# Side-chain replacements in a nanobody against a Tim44/TimA family protein

The site on this bacterial Tim44/TimA family putative adaptor protein poses a mixed chemical problem. Its helices and strands present nonpolar side chains among acidic and basic ones, so a binder must cover greasy surface while leaving charged groups with water or a partner.

The binder is a 116-residue nanobody, and both chains are numbered sequentially as shown, without an antibody numbering scheme. Every binding outcome here derives from a computed assessment of a predicted structure, not from measurement.

Target sequence: TFEPEKFLDGSKMAYEMIVMSFADGDRKTLKSLLSREVFDGFVSAIADRESRGEKVQSSFVGINKAEIIGAEMKGNESHVTVRIISELISATLDKDDAVIDGDKEAVVEVKDVWTFARDTKSRDPNWKLVATEAED

Starting nanobody: QVQLQESGGGLVQAGGSLRLSCVASGRDADEDYMVWFRQAPGKERKFVAAISRKRTTYAESVKGRFTISRDNAKNTVHLQMNSLKPEDTAVYYCHSFNEPTLANYWGKGTQVTVSS

This is the structural model for those sequences.
Amino acid sequence: TFEPEKFLDGSKMAYEMIVMSFADGDRKTLKSLLSREVFDGFVSAIADRESRGEKVQSSFVGINKAEIIGAEMKGNESHVTVRIISELISATLDKDDAVIDGDKEAVVEVKDVWTFARDTKSRDPNWKLVATEAED
Amino acid sequence: QVQLQESGGGLVQAGGSLRLSCVASGRDADEDYMVWFRQAPGKERKFVAAISRKRTTYAESVKGRFTISRDNAKNTVHLQMNSLKPEDTAVYYCHSFNEPTLANYWGKGTQVTVSS
Repeated sequence: TFEPEKFLDGSKMAYEMIVMSFADGDRKTLKSLLSREVFDGFVSAIADRESRGEKVQSSFVGINKAEIIGAEMKGNESHVTVRIISELISATLDKDDAVIDGDKEAVVEVKDVWTFARDTKSRDPNWKLVATEAED
Repeated sequence: QVQLQESGGGLVQAGGSLRLSCVASGRDADEDYMVWFRQAPGKERKFVAAISRKRTTYAESVKGRFTISRDNAKNTVHLQMNSLKPEDTAVYYCHSFNEPTLANYWGKGTQVTVSS
């Protein structure tokens, strides 16, 4: 039985974990939360950052809004799409610790449309992130 | 809606050249980390080349042979592939990543086949 409020609570926790794990380069955590395609994209960006000696310094401020905006079945998979509006502080530092993108103190609002999927015939209750989209 | 559309694939003899293009629509991708991946049959998807604003990065297996470039006016990324080898045979995928939002988009791929 699907419970929307419990789903949204879980999606908020997953959102924070994923954002912070990407910033930290924590591939193990990301692999457990992401589909293969999303994981490949995230890891490619992390690997490029590391090859240049760059670092991301990030702080998760909070989530202003999270709402389910769609749900559908694709074969045996349940897909739930969530609109998330969050506030983050993020800066990218080069190998000499100079800021090359973002700002160490400015709070920015981020608008995301994320889709989670779960195999309904599996005993694994966990959802994986299968799509990330920016809301303009 | 956001779409990435690859083109320029095909069949080519070893030693030949192809130029792939990836056109983004539905969003301005000029700040995105744009990547070409490739996937040979039965193999995992592998990084080929990337471009982010002013910097390019290449897999070791393609350095000196492939060149990635960006035309922001046309919201397009190109992959010029020279001195092609049978090992370059794969479906080539365009990928767009917006680091601030983690937005992650994939094209449907274009087939490149290099015959000996």

Each mutant is built on and compared with the baseline, the best design so far. Replacements are always in the binder and are carried forward only where stated.

## R27N+R55Y

After R27N+R55Y, the binder is predicted to lose affinity relative to the baseline. In CDR1, N27 gives up a glancing contact with target D136. In CDR2, Y55 still rests against target R52, without the former pairing of like charges. In the binder framework, E44 gains a salt bridge to target R36, while W106 loses its hydrogen bond to the target E37 backbone. These mixed changes leave the cause unclear.

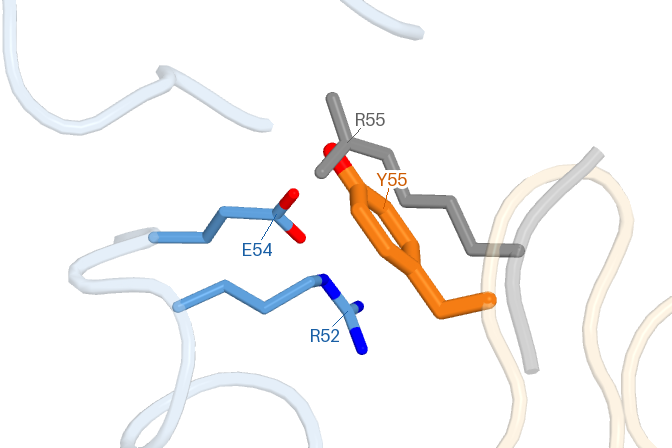
R55Y beside target R52 and E54, with the old side chain gray, the new one orange and target residues blue. Here and below, any dashes link polar atoms that lie close in one sampled model; the text goes by what most predictions agree on, which may be fewer bonds.

## F97L+L102M

If F97L+L102M is introduced, the target is expected to find the binder a far looser partner. In the baseline's CDR3, F97 covers target F22, G41, F42 and A45, while L102 meets target V19, F22, F42 and W114. The mutant cannot be placed reliably, plausibly because this hydrophobic cluster is disturbed.

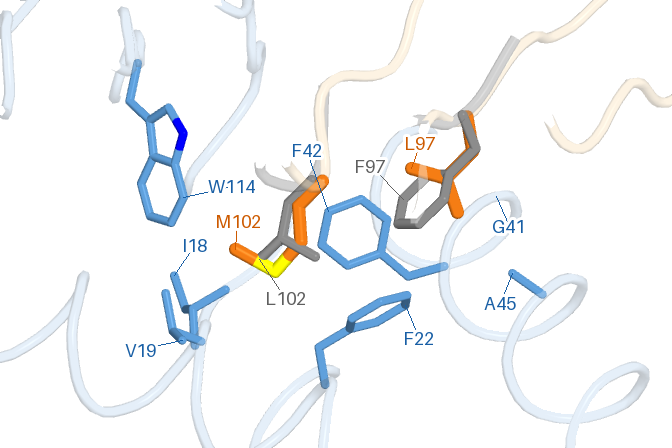
F97L+L102M near target V19, F22, F42 and W114.

## R55K+F97M

In the modelled complex, R55K+F97M binds far less favorably than the baseline, and its orientation is uncertain. Lysine preserves the charge at binder position 55, but methionine removes the ring that lies against target F22 and F42. Lost aromatic packing is a reasonable inference, although neither replacement is isolated.

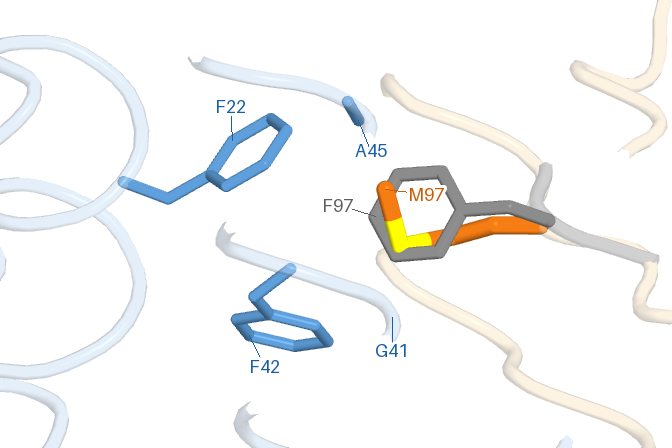
F97M with target F22, G41, F42 and A45.

## V35R+F97Y+E99R+L102Q

The predicted outcome for V35R+F97Y+E99R+L102Q is a large loss, with no dependable binding geometry. The replacements add polarity at two hydrophobic contacts, reverse the charge that pairs binder E99 with target R49, and put arginine where binder V35 grazes target S44. Any of these could contribute.

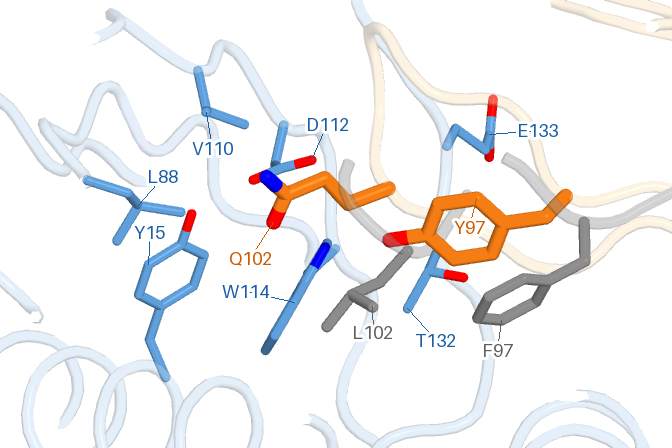
F97Y and L102Q, overlaid on the baseline pose, with target Y15, D112, W114 and T132.

## N104Q

The computed effect of N104Q on binding is positive, and this mutant becomes the baseline. The CDR3 residue keeps its hydrogen bond to the target V38 backbone and its main-chain bonds to target T132, and now also packs against target V38 and F42. Glutamine's extra methylene probably adds nonpolar contact without sacrificing the polar anchors. Binder E44 and W106 change contacts just as in R27N+R55Y, so that exchange alone is an unlikely explanation.

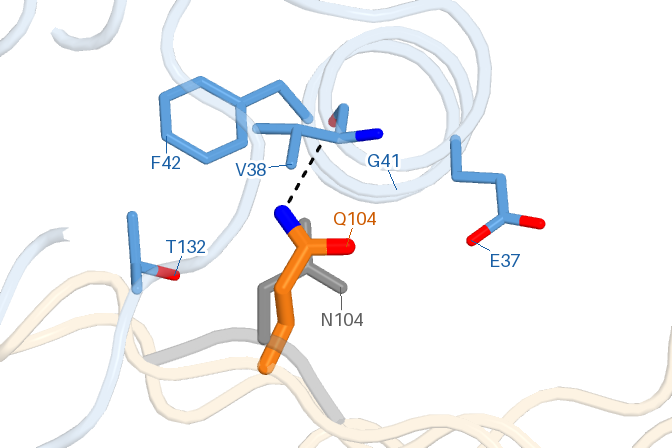
N104Q among target V38, G41, F42 and T132.

## Y33F+L102M

Scoring Y33F+L102M suggests essentially unchanged binding, and the baseline stands. In CDR1, F33 loses tyrosine's hydrogen bonds to target S44 but still lies along target S44, A45 and D48. Binder M102 reproduces leucine's contacts. The hydroxyl thus appears dispensable and methionine acceptable, unless opposing effects cancel.

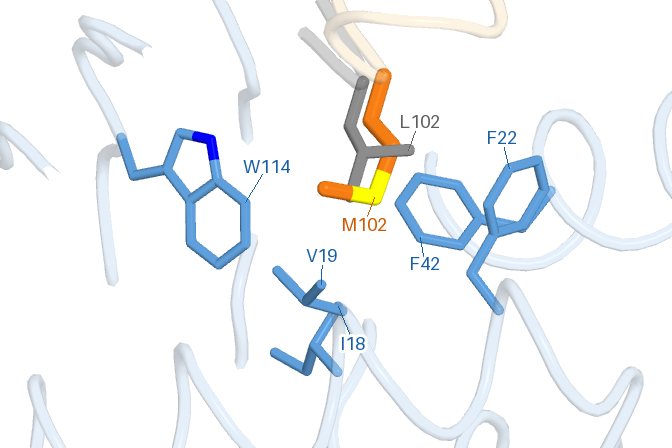
L102M with target V19, F22, F42 and W114.

## P100G+L102V

After P100G+L102V, predicted affinity falls sharply, and no trustworthy arrangement emerges. Binder P100 only brushes target V110, but its ring may stiffen CDR3 in a way glycine cannot. The shorter valine at binder position 102 may also fail to reach target V19 and F22.

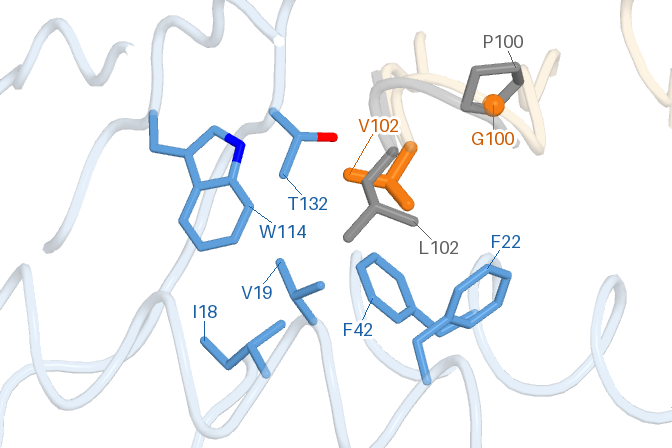
P100G+L102V near target V19, F22, F42 and W114.

## Y33V+L102W+A103E+Y105I

With Y33V+L102W+A103E+Y105I built in, the binder is expected to be a much looser partner, and its placement is unresolved. Tryptophan may crowd the space that leucine fills, and glutamate brings negative charge where binder A103 meets target E133. The binder also loses tyrosines that hydrogen-bond to target S44 and A134.

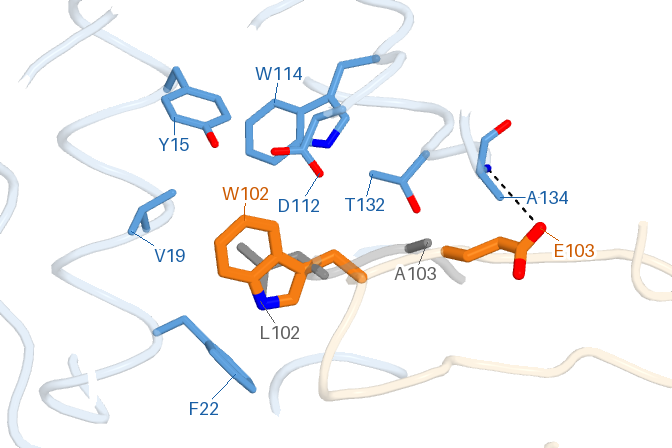
L102W and A103E with target F22, D112, W114 and A134.

## R55K+P100E

In the modelled complex, R55K+P100E binds less favorably than the baseline. Binder K55 stays against target R52, and E100, like proline, hardly meets target V110. Nearby, however, binder E99 loses its salt bridge to target R49 and binder L102 loses contact with target W114, suggesting a shift in how CDR3 sits.

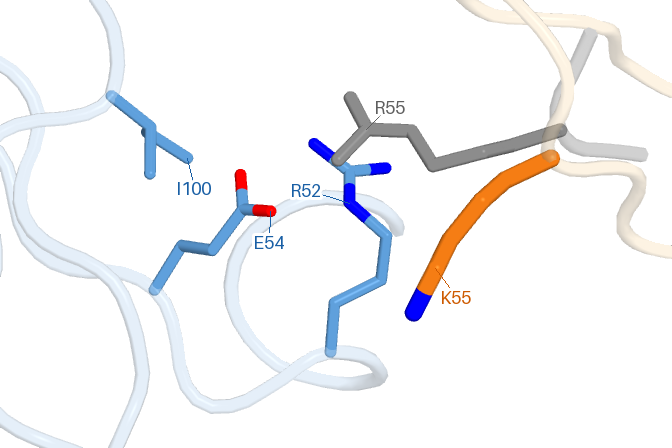
R55K beside target R52, E54 and I100.

## R55Y+F97Y+Q104V+Y105L

Against the baseline, the computed outcome for R55Y+F97Y+Q104V+Y105L is a large loss. The complex is too uncertain to assign contacts. Valine cannot make glutamine's side-chain hydrogen bond to target V38, and binder Y97 adds a hydroxyl at a nonpolar contact, but the four effects cannot be separated.

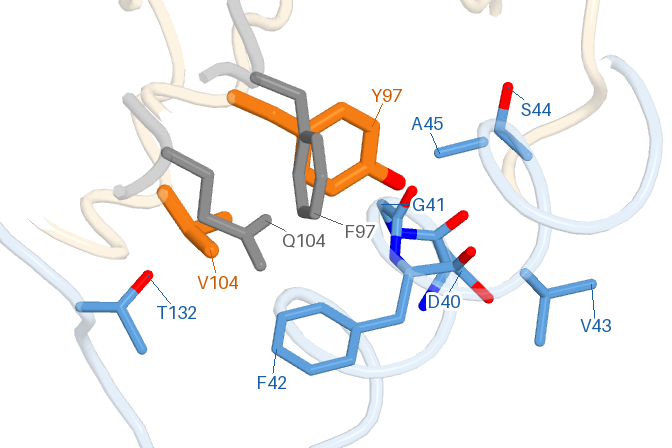
Q104V and F97Y, overlaid on the baseline pose, with target G41, F42, A45 and T132.

## S52R+R53D

The predicted effect of S52R+R53D is positive, and both CDR2 replacements join N104Q in the baseline. Neither original residue contacts the target consistently, nor does the new D53. Binder R52 comes close to the target's own R52, a nominally repulsive pairing, so the contacts do not explain the gain.

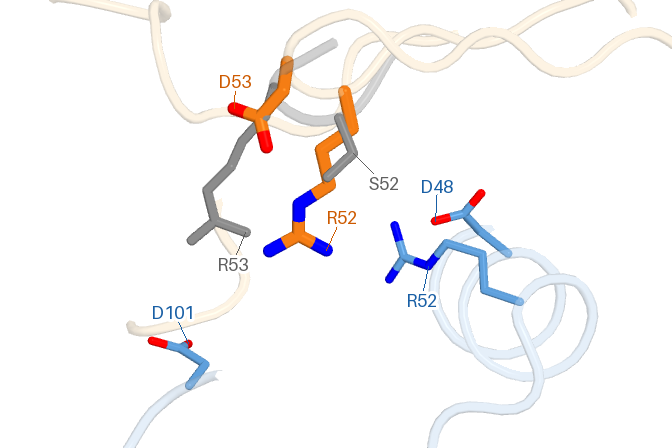
S52R+R53D near target D48, R52 and D101.

## T57N

Scoring T57N suggests about the same binding, and it is not adopted. Binder T57 skims target D48, whereas N57 hydrogen-bonds to it. The new bond may merely repay the cost of displacing water from both groups.

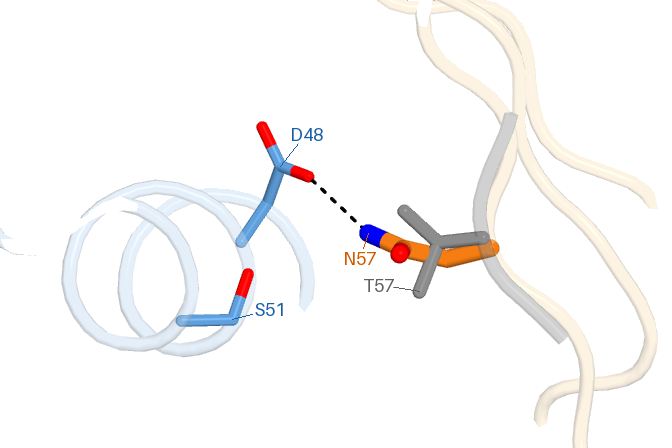
T57N beside target D48 and S51.

## R55S

After R55S, the binder is predicted to lose affinity. Serine relieves the like-charge pairing with target R52 and hydrogen-bonds to it, but gives up arginine's packing. In this baseline, contact from the long side chain seems worth more than the improved polar match.

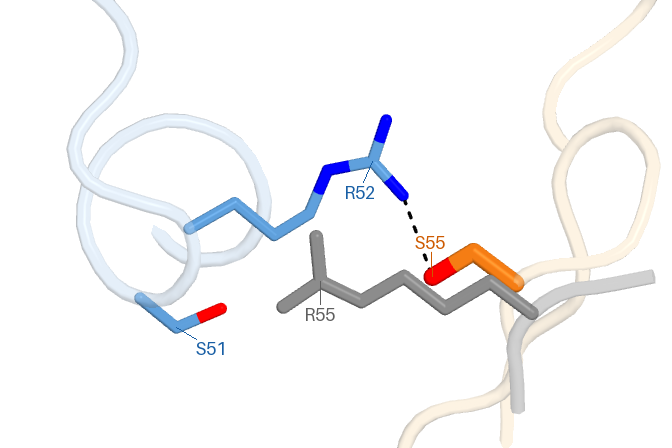
R55S beside target S51 and R52.

## R52Q+R55E+T101H+L102M

If the binder carries R52Q+R55E+T101H+L102M, it is expected to be a far looser partner. No convincing complex forms, even though both arginines near target R52 are gone. Their removal may cost contact, or histidine may fit poorly where binder T101 lightly touches target D112. The earlier tolerance of L102M makes it a weaker suspect.

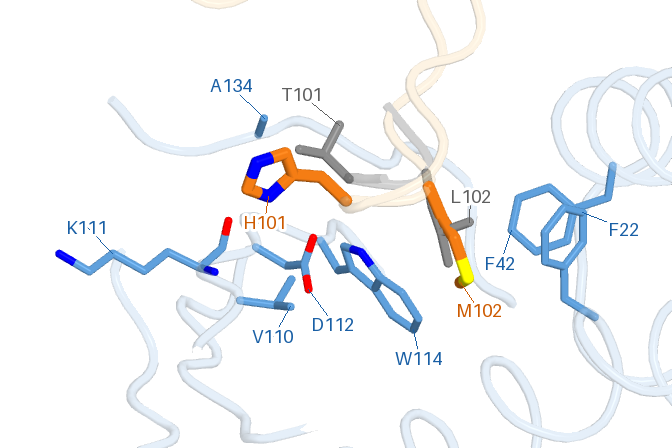
T101H and L102M with target F22, V110, D112 and W114.

## R55D+Q104F

In modelling, R55D+Q104F binds far less favorably than the baseline and has no well-defined position. Aspartate complements target R52 in charge but is much shorter than arginine. Phenylalanine removes the amide that bonds to the target V38 backbone and may be too bulky there.

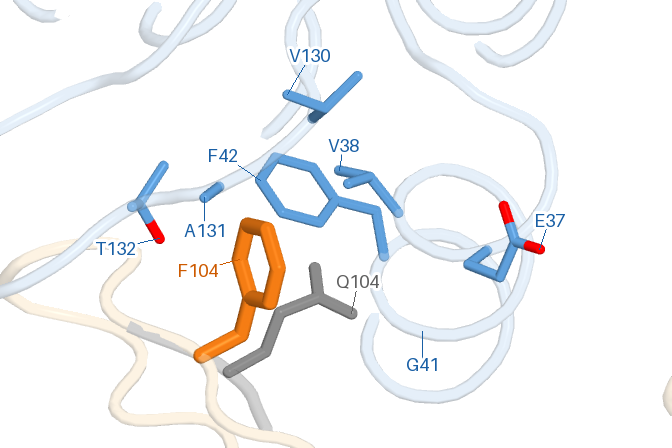
Q104F among target V38, G41, F42 and T132.

## L102M+A103F

The predicted outcome for L102M+A103F is a large loss. Binder M102 retains leucine's partners, and F103 lies against target E133 and A134 as alanine does, so the contacts offer no explanation. Because L102M is tolerated alongside Y33F, strain from a large ring against the target strand is the likelier, though unproven, cause.

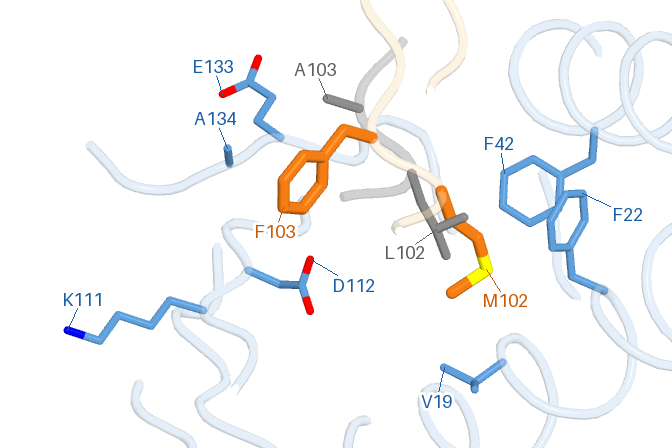
L102M+A103F with target F22, F42, E133 and A134.

## Y33T+R52N+F97V+Y105R

The computed effect of Y33T+R52N+F97V+Y105R is strongly negative, and the binding mode is undetermined. Along with R52, the binder loses three rings that cover target S44, F22, E133 and their neighbors. The combined loss of packing is a plausible cause.

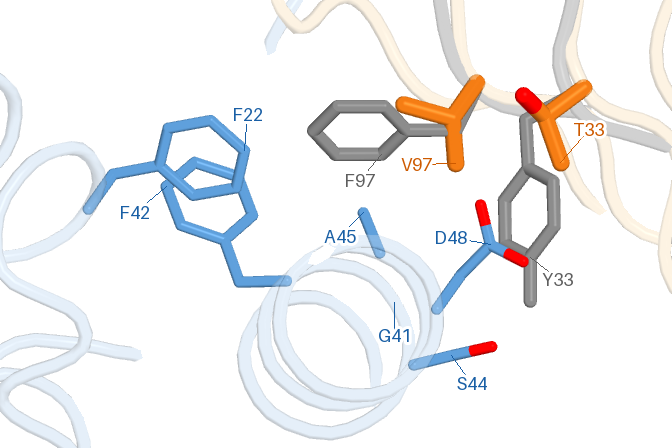
Y33T and F97V, overlaid on the baseline pose, with target F22, F42, S44 and D48.

## A29L+D30S+R55S+T57N

Scoring A29L+D30S+R55S+T57N suggests better binding in the model, and all four replacements are kept. CDR1 positions 29 and 30 make no persistent target contact before or after. Binder S55 only grazes target R52, and binder N57 lightly touches target D48 and S51. Elsewhere, binder R45 gains packing against target E37, and binder R52 against target R52.

Since R55S alone is unfavorable and T57N alone neutral, the gain appears to depend on the combination or on the CDR1 changes. Binder R52 may take over the packing that R55 gives up.

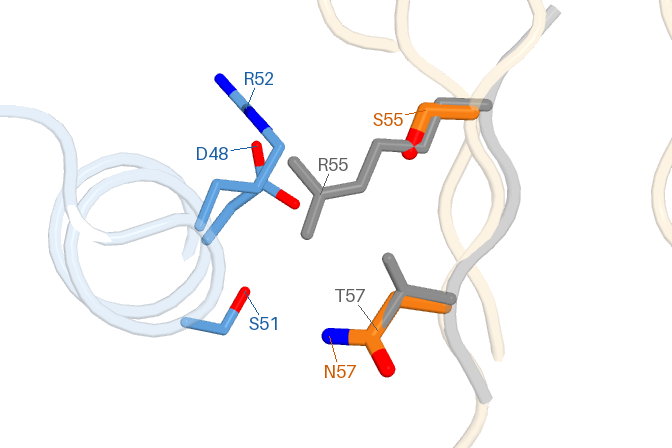
R55S and T57N beside target D48, S51 and R52.

## A29L+D30S+S52R+R53D+R55S+T57N+N104Q

The best design carries these seven replacements. It is predicted to bind far better than the starting nanobody, with a confidently modelled interface.

Final nanobody: QVQLQESGGGLVQAGGSLRLSCVASGRDLSEDYMVWFRQAPGKERKFVAAIRDKSTNYAESVKGRFTISRDNAKNTVHLQMNSLKPEDTAVYYCHSFNEPTLAQYWGKGTQVTVSS

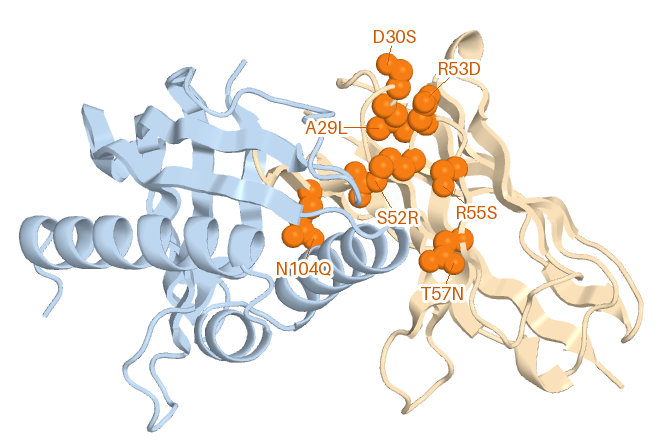
The whole final complex, with the target pale blue, the binder pale orange and side chains that differ from the start as orange spheres.

The predictions favor an interface centered on CDR3, with phenylalanine at binder position 97 and leucine, or possibly methionine, at 102 covering the patch around target F22 and F42. Glutamine at binder position 104, the only replacement shown to help alone, combines packing with hydrogen bonding to the target backbone. Around this core, the favored binder keeps a small residue at 103 and aromatic rings at 33 and 105, although that evidence comes from combined replacements.

At the rim, the final model pairs binder E44, R45 and R52 with target R36, E37 and D48, respectively. Charge matching alone is a poor guide near target R52, where the predictions appear to favor keeping a long side chain against it, from binder position 55 or 52. They disfavor mutants that replace binder F97 or P100, add bulk at 103, remove the amide at 104, or put a short, polar or very large side chain at 102.